Client: The target is a DUF4258 domain-containing protein from Cystobacterineae, possibly just one domain of it: MDVFFDVGPFRLTRHAKQRAVERGISLEVVRIVIRHGMPLRDERGDRYSVQGVRRPCCIPPGLWNKALGVVVPVDRYGDIPTLIRESGPKAGAGRG

The starting design is an 89-residue minibinder: SLAVEVARMPPFEVYEAIEEEVKKRVSEEVFEEVMKRMRKDAKELMVKLKEVEFEVEDEKVAEELKKEIVSEFLEKLERVIKEVEAEHQ

This is the structural model for those sequences.
């Protein structure tokens, strides 16, 4: 419990929290991706993403845009072992 | 029933409602152990409910499928609650 932060039924590991800081990913964004995202199943677990998901009207466009670049993997135990940014924060945003 | 009450909620809210109901009904020690044993099932609950929401176009069919999914989860949850309570007595 001392290294976890709950996101619904899932737990954010200490390593994932470290990745969040390194990659500028807020916990609010992680919750958005889990709450509104579509899980894609693979052999290692489920990968949550809001790519291709219509923005809910209750979420500001700026915040939603931050979530679009984030993938949240959930392993078979329900832990979030890391956080993935699909494109570099500045490089992806710079291309516009 | 609880399944009927929550079937129209988004998947995340379904889980939260169930978690709160268990928390109210059992001791903190029992709650922690029950939820620990149910973690894999809770992960699958989220995936199954989201698959219905994203893939099933007919709202009435989707609601019925979600009721069945939640009901199966709740049946296992009740069995686990009874097992844990027996072990803590």
């Amino acid at each position: 419990m001392d290294v976890f932060f709950d996101v619904g039924p899932f737990r954010l590991t200490r390593h994932a929290k470290q990745r969040a800081v390194e990659r500028g990913i807020s916990l609010e964004v992680v919750r958005i991706v889990i709450r509104h995202g579509m899980p894609l199943r693979d052999e290692r677990g489920d990968r949550y993403s809001v790519q291709g998901v219509r923005r809910p009207c209750c979420i500001p466009p700026g915040l939603w845009n931050k979530a679009l670049g984030v993938v949240v993997p959930v392993d078979r135990y329900g832990d979030i072992p890391t956080l993935i940014r699909e494109s570099g924060p500045k490089a992806g945003a710079g291309r516009g | 029933s609880l399944a009927v009450e929550v079937a129209r909620m988004p998947p995340f809210e379904v889980y939260e409602a169930i978690e709160e109901e268990v928390k109210k009904r059992v001791s903190e020690e029992v709650f922690e152990e029950v939820m620990k044993r149910m973690r894999k099932d809770a992960k699958e609950l989220m995936v199954k409910l989201k698959e219905v929401e994203f893939e099933v176009e007919d709202e009435k069919v989707a609601e019925e499928l979600k009721k069945e999914i939640v009901s199966e989860f709740l049946e296992k949850l009740e069995r686990v609650i009874k097992e844990v309570e027996a072990e803590h007595q």

Where do they meet?

Consultant: The binder's second helix lies against the target's Gly8, Pro9, Ile34 and Arg35. Its third helix runs from the target's Arg11 and the loop around Gly78, past Phe10 and the strand carrying Pro39 and Arg41, to Val53. All structures and outcomes here are computed, with no experiment behind them.

Client: What does M46Y do, in the binder's third helix?

Consultant: It brings a large predicted gain. Met46 packs against the target's Pro9 and Phe10. Tyr46 keeps that packing, reaches Ile34 and Tyr48, and hydrogen bonds to the backbone of Ile34. A ring tipped with a hydroxyl seems well suited to a hydrophobic patch with backbone within reach. This design becomes the reference, the best so far, on which further changes are made.

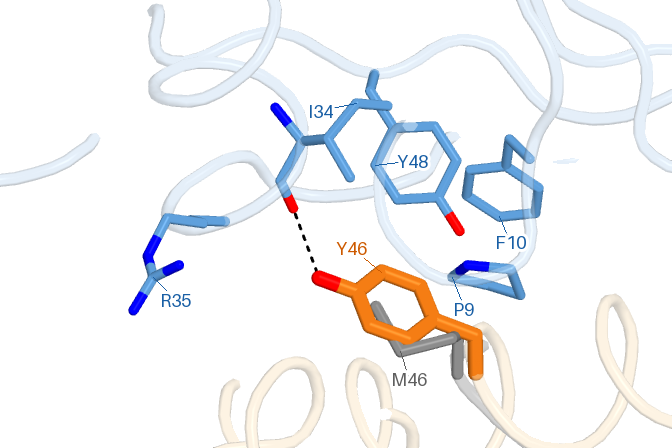
M46Y near the target's Pro9, Phe10, Ile34 and Tyr48, with the old side chain gray, the new one orange and target residues blue. Here and below, any dashes link polar atoms that lie close in one sampled model; the description keeps to bonds found in a majority of the models.

Client: And F12W, in the second helix?

Consultant: That is a predicted loss, so Phe12 stays. The phenylalanine rests on the target's Val7, Gly8, Ile34 and Arg35, whereas tryptophan touches only Arg35 and His36. The binder's Glu13 also loses its salt bridge to Arg35. The larger ring apparently sits differently and gives up more than it finds.

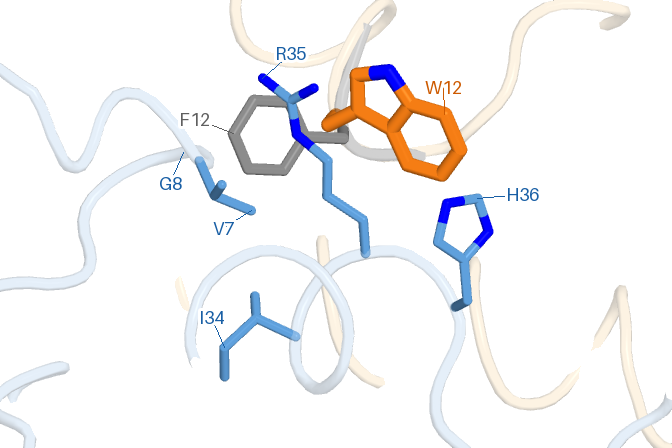
F12W beside the target's Val7, Gly8, Ile34, Arg35 and His36.

Client: How does R39Y fare?

Consultant: The predicted loss is large, and the change is dropped. The binder's Arg39 forms a salt bridge with the target's Asp79 and hydrogen bonds to the backbone of Tyr77 and Gly78, despite lying near the like-charged Arg11. With tyrosine, the binder has no reliable placement, so there are no new contacts to read. A rigid, bulky ring may fit poorly against that loop.

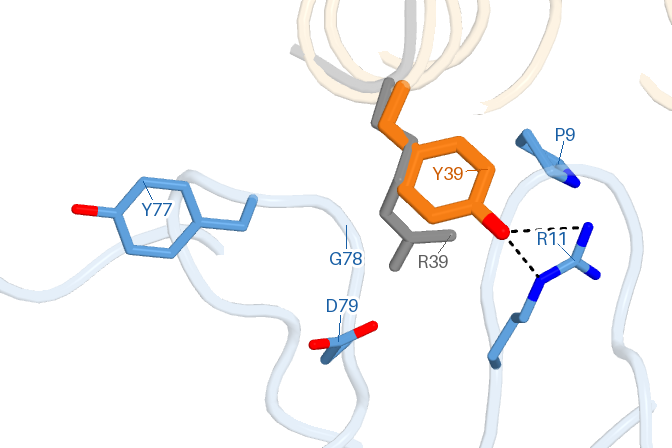
R39Y with the target's Arg11, Tyr77, Gly78 and Asp79.

Client: What about A42I, a turn further along?

Consultant: The prediction is essentially unchanged. The binder's Ala42 only grazes the target's Pro9, and isoleucine packs against it. There seems to be room for a larger side chain but little reward, so the reference keeps alanine.

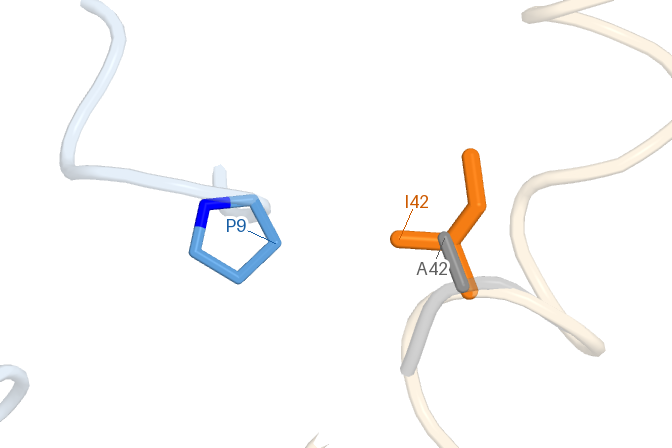
A42I next to the target's Pro9.

Client: Suppose position 12 takes tyrosine, F12Y?

Consultant: A predicted loss follows. Of the target residues under Phe12, tyrosine keeps only Arg35, leaving Val7, Gly8 and Ile34, and the binder's Glu13 again loses its salt bridge. As with tryptophan, enlarging the ring appears to shift it off that patch. Phe12 remains.

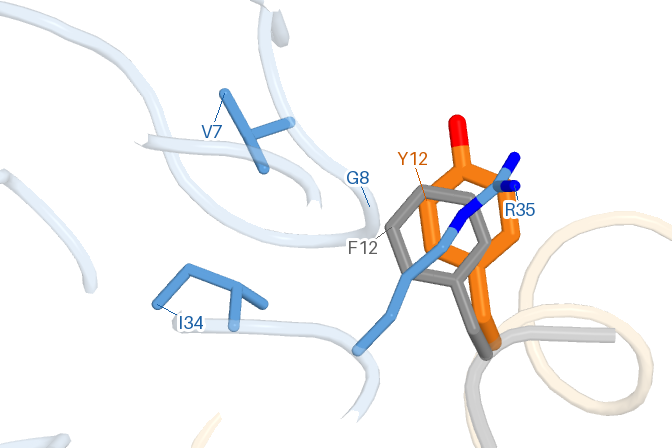
F12Y beside the target's Val7, Gly8, Ile34 and Arg35.

Client: What happens with K50R, in the third helix?

Consultant: It causes a large predicted loss and is not kept. The binder's Lys50 packs on the target's Pro39 and hydrogen bonds to the backbone of Arg35 and Gly37. Arginine bonds to Ile34 and Gly37 instead and leaves Pro39, while the binder's Arg39, Val47 and Phe54 also shed contacts. The charge is the same, so shape is the likelier cause: lysine's compact tip may fit among the backbone carbonyls better than arginine's broad, flat one.

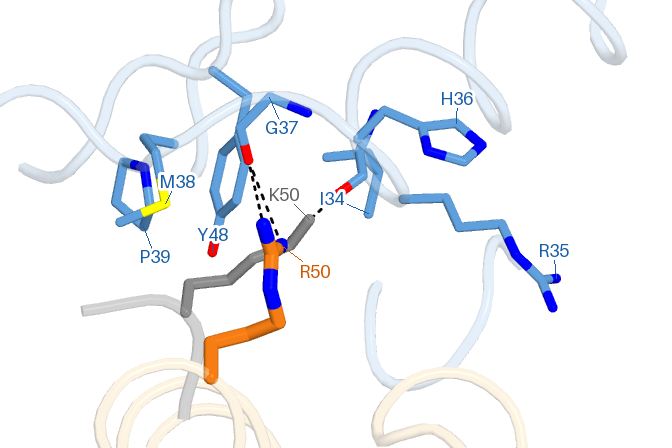
K50R with the target's Ile34, Arg35, Gly37 and Pro39.

Client: How about Y15W, in the second helix?

Consultant: This design earns a predicted gain and becomes the reference. Tyr15 lies on the target's Gly8 and Pro9. Trp15 covers those, extends to Phe5 and hydrogen bonds to the backbone of Gly8, and the binder's Met35 now meets Phe5 too. The indole plausibly helps by offering both a wider face and an NH donor.

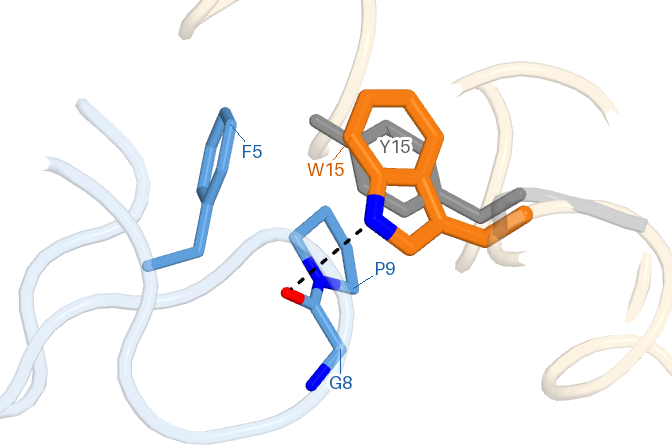
Y15W against the target's Phe5, Gly8 and Pro9.

Client: What if E19Y, in that same helix, is combined with K50R?

Consultant: Together they give a predicted loss, and neither is kept. The binder's Glu19 hardly reaches the target's Phe5, while Tyr19 packs on it and hydrogen bonds to Asp2. Arg50 bonds to the backbone of Ile34, Arg35 and Gly37 but again lacks lysine's packing on Pro39, and the binder's Phe54 slips off the target's Val53. Arginine is the likely burden, given its result alone, and the value of Tyr19 remains unclear.

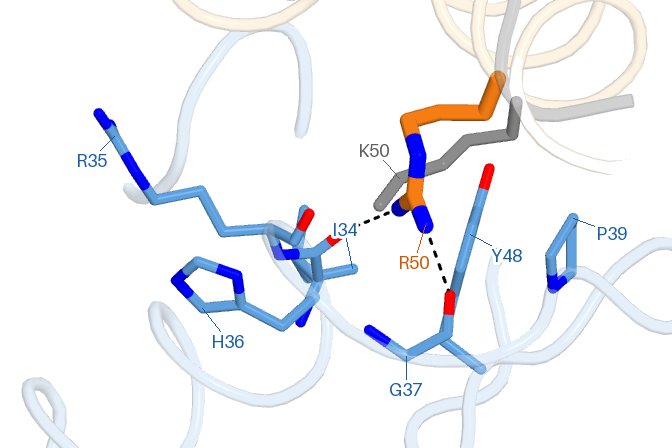
K50R, one of the paired changes, with the target's Ile34, Arg35, Gly37 and Pro39.

Client: Does reversing a charge with K40E matter?

Consultant: Not appreciably, in the prediction. The binder's Lys40 packs on the target's Tyr77, and glutamate exchanges that for a salt bridge with Arg76. Meanwhile the binder's Glu44 comes near the target's like-charged Asp46. These effects may offset each other, and Lys40 stays.

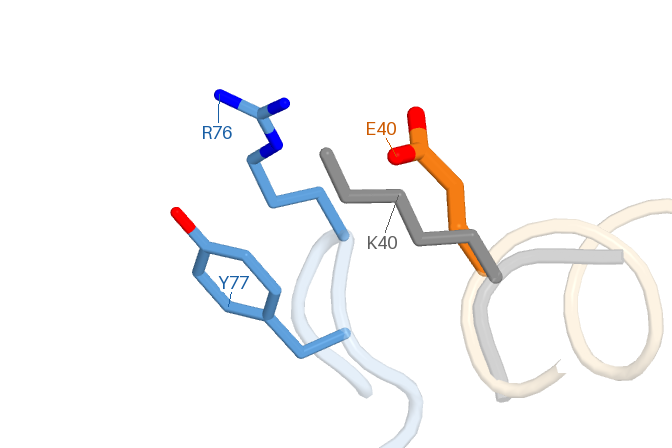
K40E near the target's Arg76 and Tyr77.

Client: And F12W together with V47F?

Consultant: The pair delivers a predicted gain, and both enter the reference. In the third helix, Val47 touches the target's Arg41 and Asp46, while Phe47 also spreads along the strand over Pro39 and Leu40. Trp12 settles on Arg35 and His36 as before. The binder's Glu16 takes over from Glu13 in pairing with Arg35, its Lys50 gains packing on Tyr48, and its Glu51 loses a salt bridge to Arg41. Since F12W alone was a predicted loss on an earlier reference, the strand packing is a tempting explanation, but without V47F alone the credit belongs to the pair.

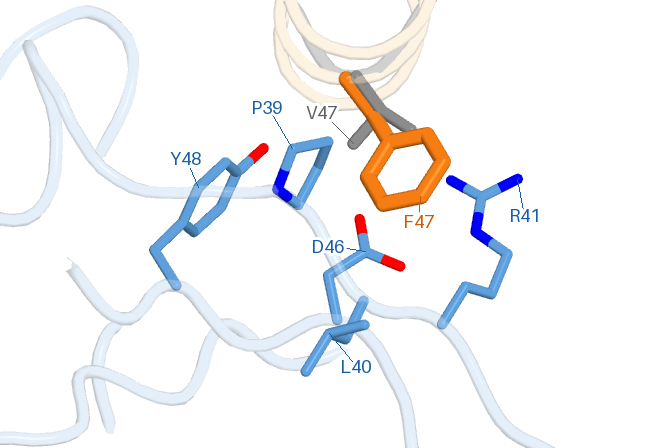
V47F, one of the paired changes, over the target's Pro39, Leu40, Arg41 and Asp46.

Client: What comes of W12I with W15F?

Consultant: The result is a predicted loss, so both tryptophans stay. Ile12 touches the target's Gly8 and Arg35 in place of Arg35 and His36, and the salt bridge to Arg35 passes back to the binder's Glu13. Phe15 holds only Pro9, giving up Phe5 and Gly8, and has no donor for the backbone hydrogen bond. That fits the earlier benefit of Trp15, though the two changes cannot be separated here.

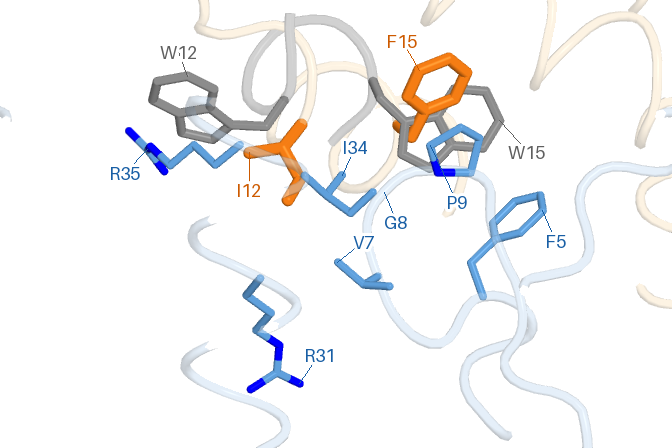
W12I and W15F with the target's Phe5, Gly8, Pro9 and Arg35.

Client: What does K36R do, in the third helix?

Consultant: It leaves the prediction about level. The binder's Lys36 just brushes the target's Phe4, and arginine finds no lasting contact. The position seems peripheral, and lysine is retained.

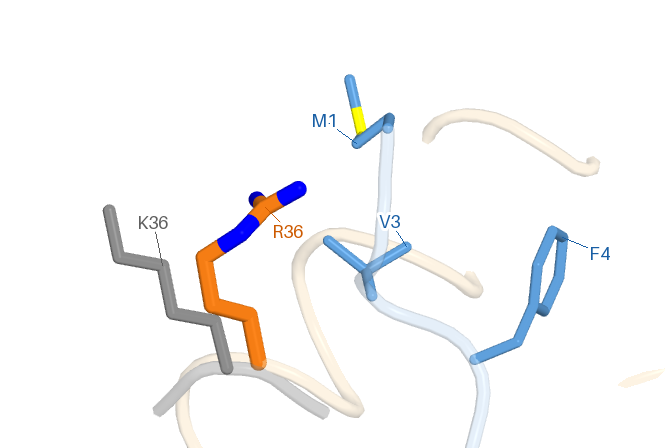
K36R near the target's Phe4.

Client: How does position 39 respond to R39T?

Consultant: There is no clear predicted gain or loss, so Arg39 stays. Threonine gives up the salt bridge to the target's Asp79 and the contacts with Gly78, but hydrogen bonds to the backbone of Tyr77 and removes the positive charge beside Arg11. The salt bridge therefore looks dispensable, which suggests that tyrosine's trouble here came from its shape more than from the missing charge.

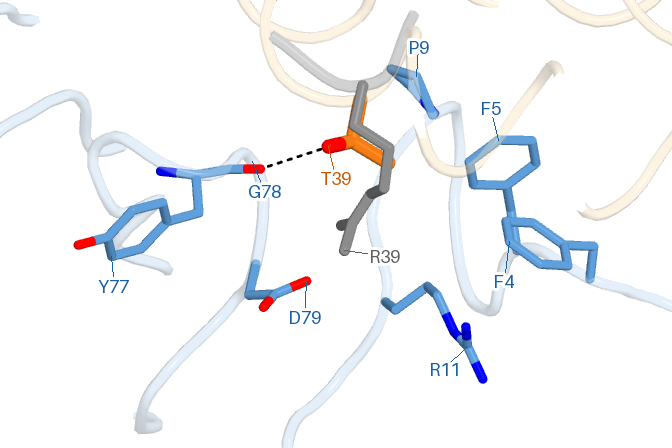
R39T with the target's Arg11, Tyr77, Gly78 and Asp79.

Client: And M35F, one turn earlier?

Consultant: The design comes out even in the prediction. Methionine and phenylalanine both pack on the target's Phe4 and Phe5, and the binder's Phe31 now touches Phe5 as well. Either hydrophobic side chain appears adequate, and the reference keeps Met35.

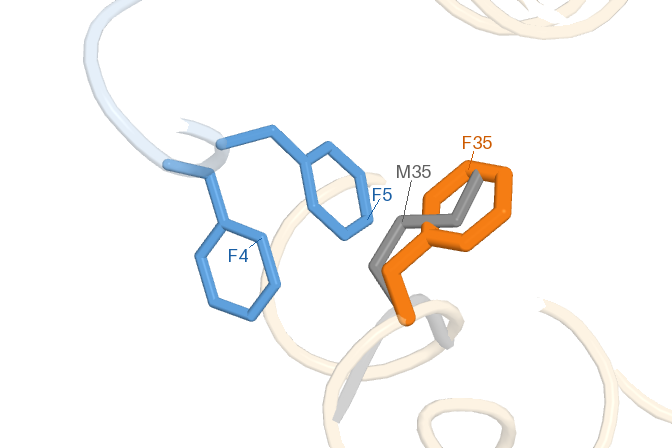
M35F against the target's Phe4 and Phe5.

Client: What about E16L, in the second helix?

Consultant: The predicted outcome holds steady, and Glu16 is kept. Its salt bridge to the target's Arg35 disappears, and leucine makes no stable contact. The binder's Trp12, however, leaves His36 and picks up the target's Val7, Gly8 and Arg31. That repacking may compensate, or the salt bridge may contribute little.

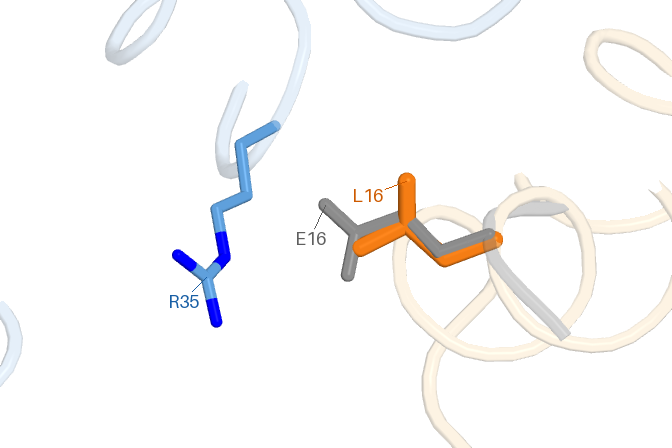
E16L near the target's Arg35.

Client: How does F54L turn out, further down the third helix?

Consultant: It registers a predicted loss and is set aside. The binder's Phe54 spans the target's Gly37, Met38, Pro39 and Val53, but leucine reaches only Met38 and Pro39. The binder's Met35 also loses touch with Phe4. Leucine is hydrophobic too, so the breadth of the ring is probably what counts.

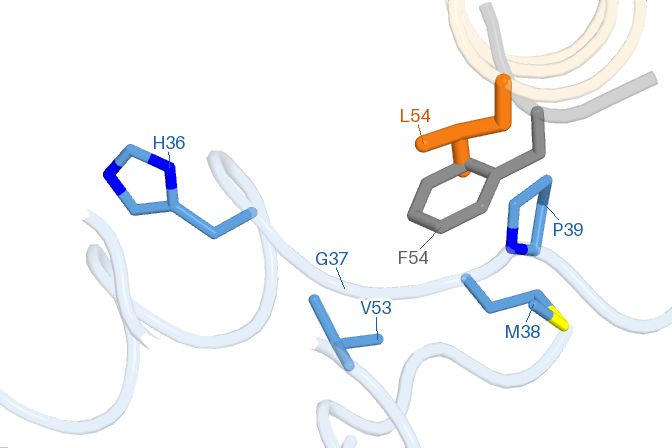
F54L with the target's Gly37, Met38, Pro39 and Val53.

Client: And K50V?

Consultant: A large predicted loss rules it out. In the reference, Lys50 lays its chain on the target's Pro39 and Tyr48 and hydrogen bonds to the backbone of Arg35 and Gly37. With valine, the model cannot place the binder with confidence. Valine is short and has no side-chain donor, so this and the arginine results suggest a need for lysine's reach and tip.

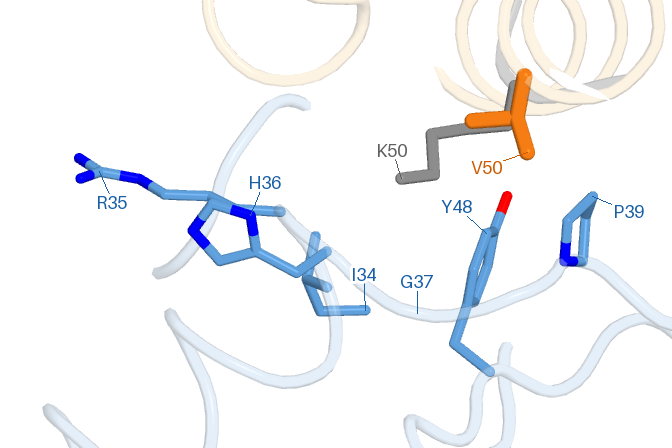
K50V laid onto the reference's pose, with the target's Arg35, Gly37, Pro39 and Tyr48.

Client: Which design is best overall?

Consultant: The one carrying M46Y, Y15W, F12W and V47F, a large predicted gain over the start with a confidently modelled interface: SLAVEVARMPPWEVWEAIEEEVKKRVSEEVFEEVMKRMRKDAKELYFKLKEVEFEVEDEKVAEELKKEIVSEFLEKLERVIKEVEAEHQ

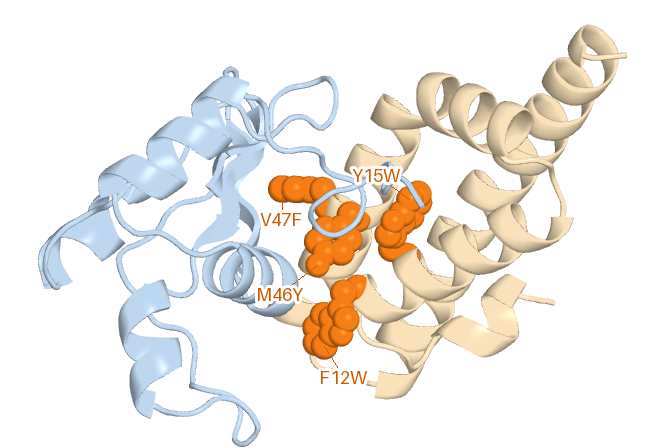
The final complex, with the target pale blue, the binder pale orange and side chains that differ from the start as orange spheres.

Client: So what does this target want from a binder?

Consultant: The predictions favor aromatic side chains that cover hydrophobic patches and, where possible, hydrogen bond to target backbone. The binder's Tyr46 does both around the target's Pro9, Phe10 and Ile34, and Trp15 does both around Phe5 and Gly8. They also favor lysine at binder position 50, bonded to the backbone of the target's Arg35 and Gly37, and phenylalanine at 54, reaching Val53. The binder's Phe47, along the strand from Pro39 to Arg41, is supported only together with Trp12. Its Lys43 packs on the target's Phe10 and pairs with Asp46, but is never varied.

Adding or removing a salt bridge at binder positions 16, 39 and 40 makes little predicted difference, as do the changes at 35, 36 and 42. The predictions argue against arginine or valine at 50, tyrosine at 39, leucine at 54, shrinking 12 and 15 together, and enlarging Phe12 on its own.